# Side-chain swaps in a minibinder against a putative pre-16S rRNA nuclease

The target is a putative pre-16S rRNA nuclease from Gammaproteobacteria.

Target sequence: MSAPSGLYLGFDYGTRQIGVAVGQAVTGQARELLTLKAQNGVPDWQQIQRLLDEWRPTALVVGLPLNMDGTPSEMSERAERFARRLQGRYGLPVHAHDERLTTYAAKGERMQGGQRDGYRERPVDALAAALLLEGWLTQQLERAARPQSE

Starting binder: WSQEEIVEGLIEITKEVIRLVEKSKNVSEEEKEHYLARLRRILRLLEKGRMSPRVQNLAAKKLERLRRKYIRAAQ

All structures and outcomes described here come from computation, not experiment.

## R38->V + M51->Q + K61->H

This mutant scores below the starting design. Binder R38 originally bonds to target E134 and the A30 backbone, while M51 grazes target L127 and K61 rests against target T102. The mutant cannot be placed reliably, so its contacts offer no explanation.

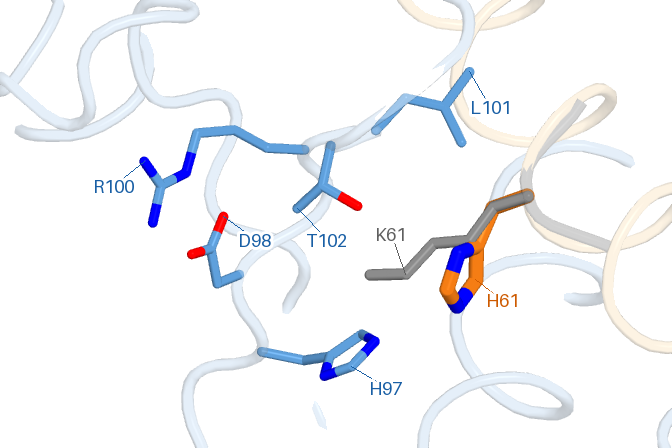
K61->H near target R100, L101 and T102, with the old side chain gray, the new one orange and target residues blue. Here and below, any dashes link polar atoms that lie close in one sampled model; the description keeps to bonds found in a majority of the models.

## Q3->L + A59->M + A60->E

Together, these swaps are predicted to be harmful. Binder Q3 has no lasting contact, and the two alanines only brush target L131 and T102. Larger side chains may crowd that surface, but no dependable pose supports this guess.

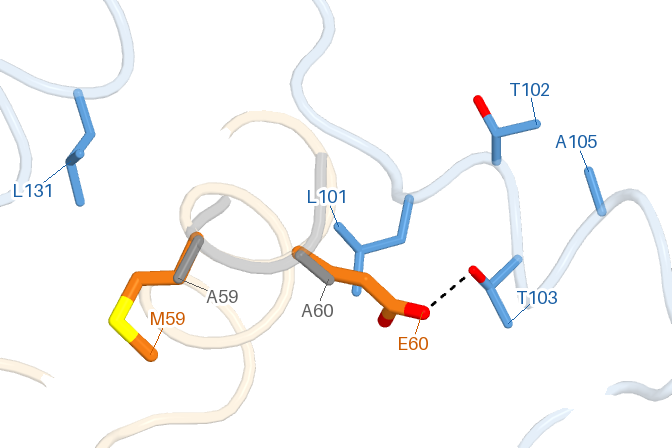
A59->M + A60->E beside target T102 and L131.

## R54->H

R54->H scores level with the start and is not kept. In binder helix 3, arginine forms salt bridges with target D12 and E99 but lies near the positive R116. Histidine instead hydrogen-bonds to target D12 and R122, so reduced repulsion may offset lost attraction.

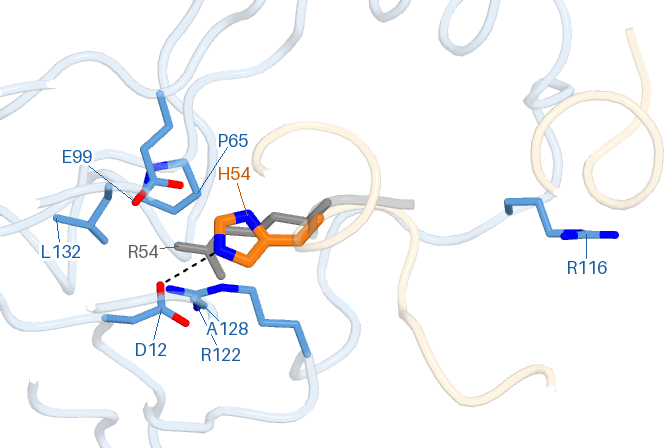
R54->H among target D12, E99, R116 and R122.

## R38->M

R38->M scores far above the start and gives the new working design. This helix 2 position trades its polar bonds to target A30 and E134 for packing against L131 and E134. A flexible, nonpolar chain plausibly suits the leucine surface better. Binder P53 also gains contact with target Y119.

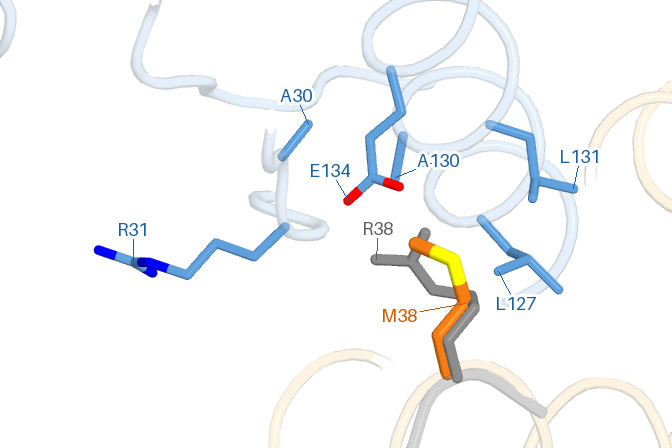
R38->M with target A30, L131 and E134.

## R50->Y + R54->K + L58->G

The combination is predicted to be harmful. Tyrosine forfeits the binder loop's salt bridge to target E121, and lysine keeps the bridge to target D12 but not E99. Glycine removes a leucine nestled against target E99, A128 and L131, and may also loosen helix 3. Any of these losses could contribute.

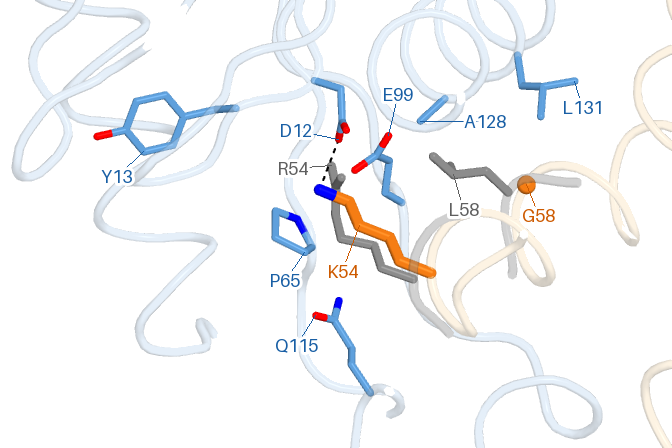
R54->K + L58->G facing target D12, E99, A128 and L131.

## I13->E + H34->F + R54->M

This mutant falls far below the working design. Binder position 13 leaves target Y104, and F34 touches target Q29 and A30 but lacks histidine's hydrogen bond to E134. Binder M54 lies against target L101 with no salt bridges, and M38 loses target L131. Both polar pairing and packing suffer, with no single swap isolated.

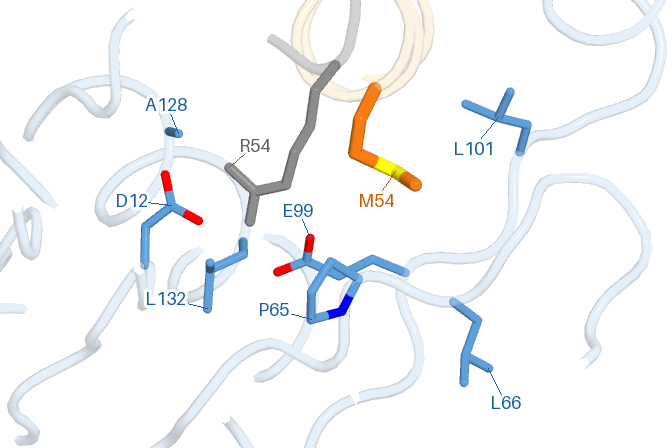
R54->M near target D12, E99 and L101.

## N57->V

N57->V is predicted to be harmful. The helix 3 asparagine hydrogen-bonds to the target backbone at E99 and T102. Valine preserves packing against target L101, but its side chain cannot form such bonds, suggesting that the amide matters. Binder contacts with target Y104, K107 and E121 also disappear.

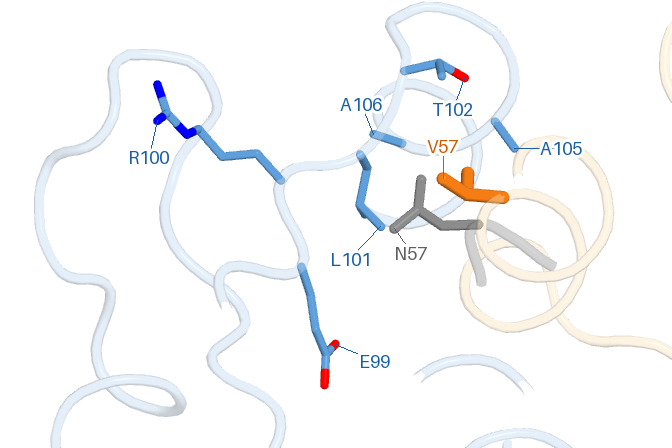
N57->V alongside target E99, L101 and T102.

## R54->H with M38 present

Here R54->H is predicted to be helpful, and it joins the working design. Salt bridges to target D12 and E99 give way to hydrogen bonds with D12 and R116, plus packing against R116. A mostly neutral ring may suit this patch of mixed charge, although the contacts do not clearly explain why the same swap was only harmless before.

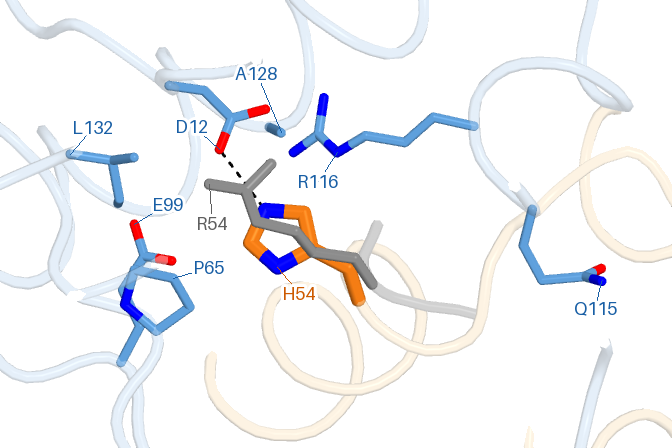
R54->H amid target D12, E99 and R116.

## Q3->E + R50->E + K62->R

These swaps are predicted to be harmless and are not retained. Binder E3 stays off the interface, E50 pairs with target R122, and R62 reproduces lysine's contacts with target L131 and E134. Binder N57 loses hydrogen bonds to the target backbone, perhaps cancelling the gains.

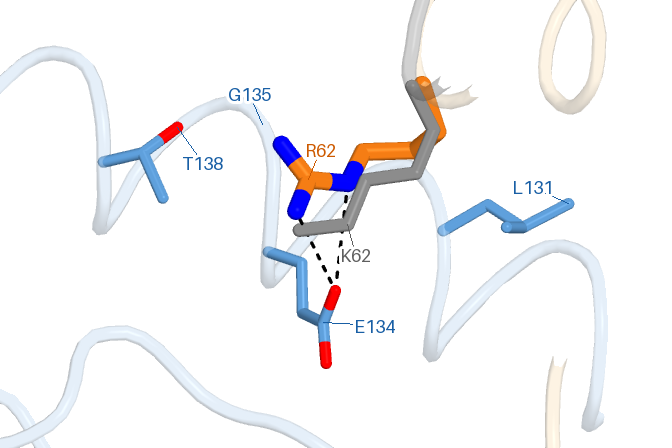
K62->R next to target L131 and E134.

## R41->G + V55->I + K61->E

A large drop puts this mutant below the working design. Glycine removes binder R41's salt bridge to target E32 and its hydrogen bond to the P123 backbone. Binder E61 lacks lysine's bond to the target R100 backbone, while I55 adds contact with target A128. The pose shifts and binder N57 loses contacts, so the damage appears to spread beyond the swapped sites.

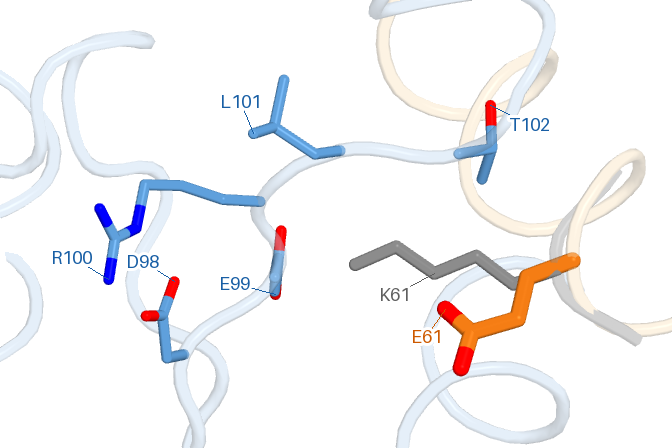
K61->E by target D98, R100 and T102.

## G49->I

G49->I is predicted to be very harmful. This binder loop glycine has no stable target contact, yet replacing it leaves the complex without a trustworthy arrangement. The turn between helices 2 and 3 may need backbone angles that branched isoleucine resists.

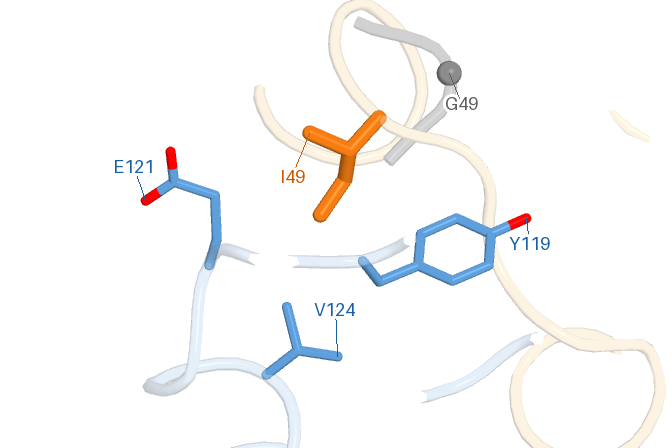
G49->I, with the mutant overlaid on the earlier pose, near target Y119, E121 and V124.

## W1->P + R50->E + H54->R

The mutant scores on a par with the working design, which stays unchanged. Binder P1 meets target K107, E50 only skims target R122 and V124, and R54 recovers its bridges to target D12 and E99. Histidine's advantage thus seems to depend on the surrounding sequence.

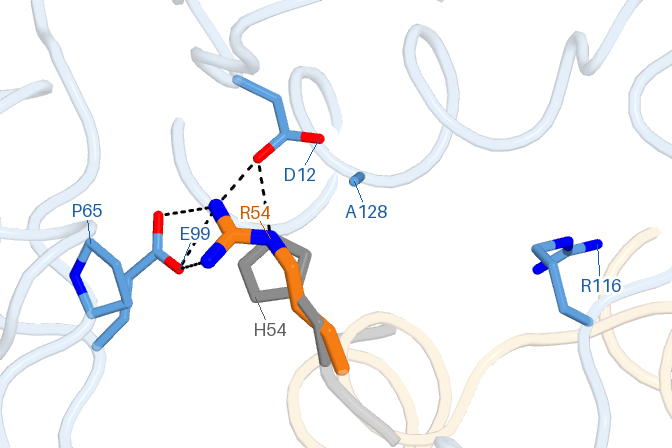
H54->R with target D12, P65 and E99.

## M38->H

With M38->H, the binder scores far below the working design. Methionine's packing against target L131 and E134 dwindles to glancing contacts, and binder K62 stops packing against E134. Since arginine also scores far below methionine, this site appears to prefer a long, nonpolar chain.

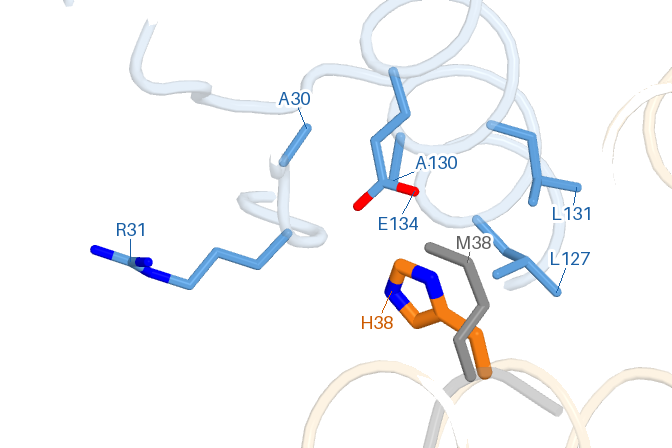
M38->H opposite target A30, L127, L131 and E134.

## M51->L

M51->L is predicted to be harmless but is not carried forward. Leucine reaches from the binder loop to target V124, whereas methionine has no consistent partner. An added hydrophobic contact does not guarantee a gain.

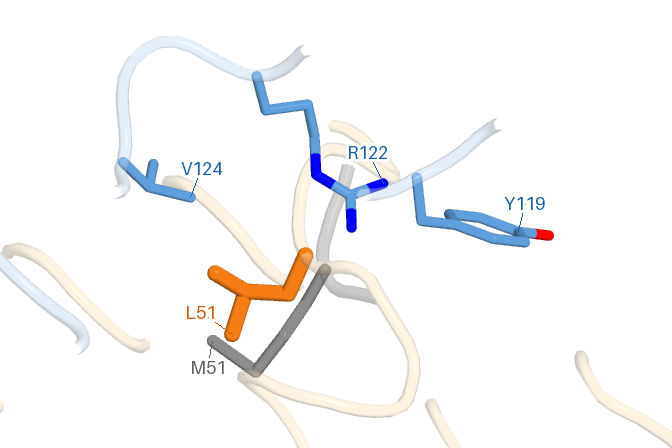
M51->L close to target Y119 and V124.

## W1->P + Q3->E + S52->P

This mutant scores above the working design and replaces it. Binder P1 and E3 make no lasting target contact. Unlike serine, P52 sits against target Y119 and V124, and binder V55 gains target A128. Proline may supply a nonpolar surface while stiffening the loop before helix 3. The other two swaps each appeared in harmless combinations, which points toward P52, but no mutant isolates it.

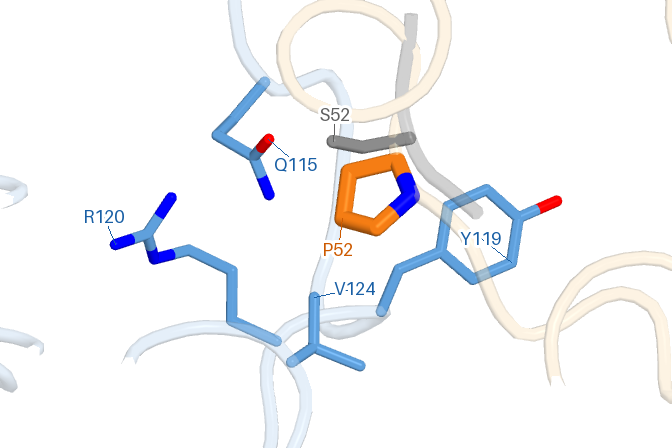
S52->P beside target Y119 and V124.

## R41->A

R41->A scores below the working design. Alanine merely brushes target L127, giving up arginine's links to target E32 and the P123 backbone. This single swap suggests that helix 2 benefits from a long, positive side chain here.

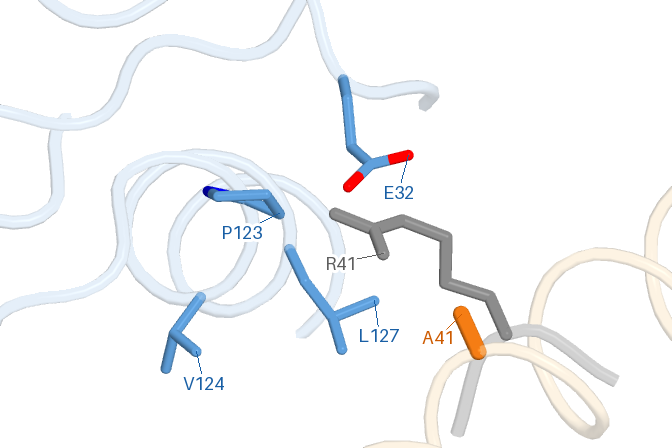
R41->A near target E32, P123 and L127.

## The final design and what the predictions favor

The best design carries W1->P + Q3->E + R38->M + S52->P + R54->H. It scores far above the start, with a confidently predicted interface.

Final binder: PSEEEIVEGLIEITKEVIRLVEKSKNVSEEEKEHYLAMLRRILRLLEKGRMPPHVQNLAAKKLERLRRKYIRAAQ

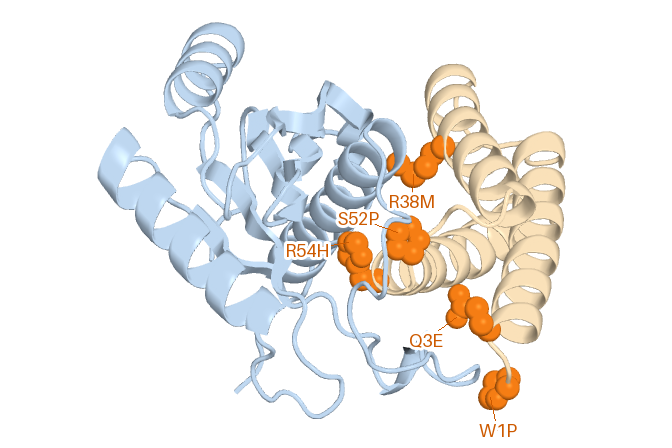
The whole final complex, with the target pale blue, the binder pale orange and side chains that differ from the start as orange spheres.

The predictions favor nonpolar packing along target V124, A128 and L131. Methionine at binder position 38 has the clearest support, with L45, V55, L58 and probably P52 completing that surface. Around it, they favor matched polar groups: binder R41 for target E32, N57 for the target backbone near E99 to T102, and, depending on context, H54 for target D12. Binder H34 and K62 pair with target E134, and K61 with the target R100 backbone, although none is tested alone.

The predictions disfavor arginine or histidine at binder position 38, a shortened side chain at 41, valine at 57, and isoleucine in place of the loop glycine at 49.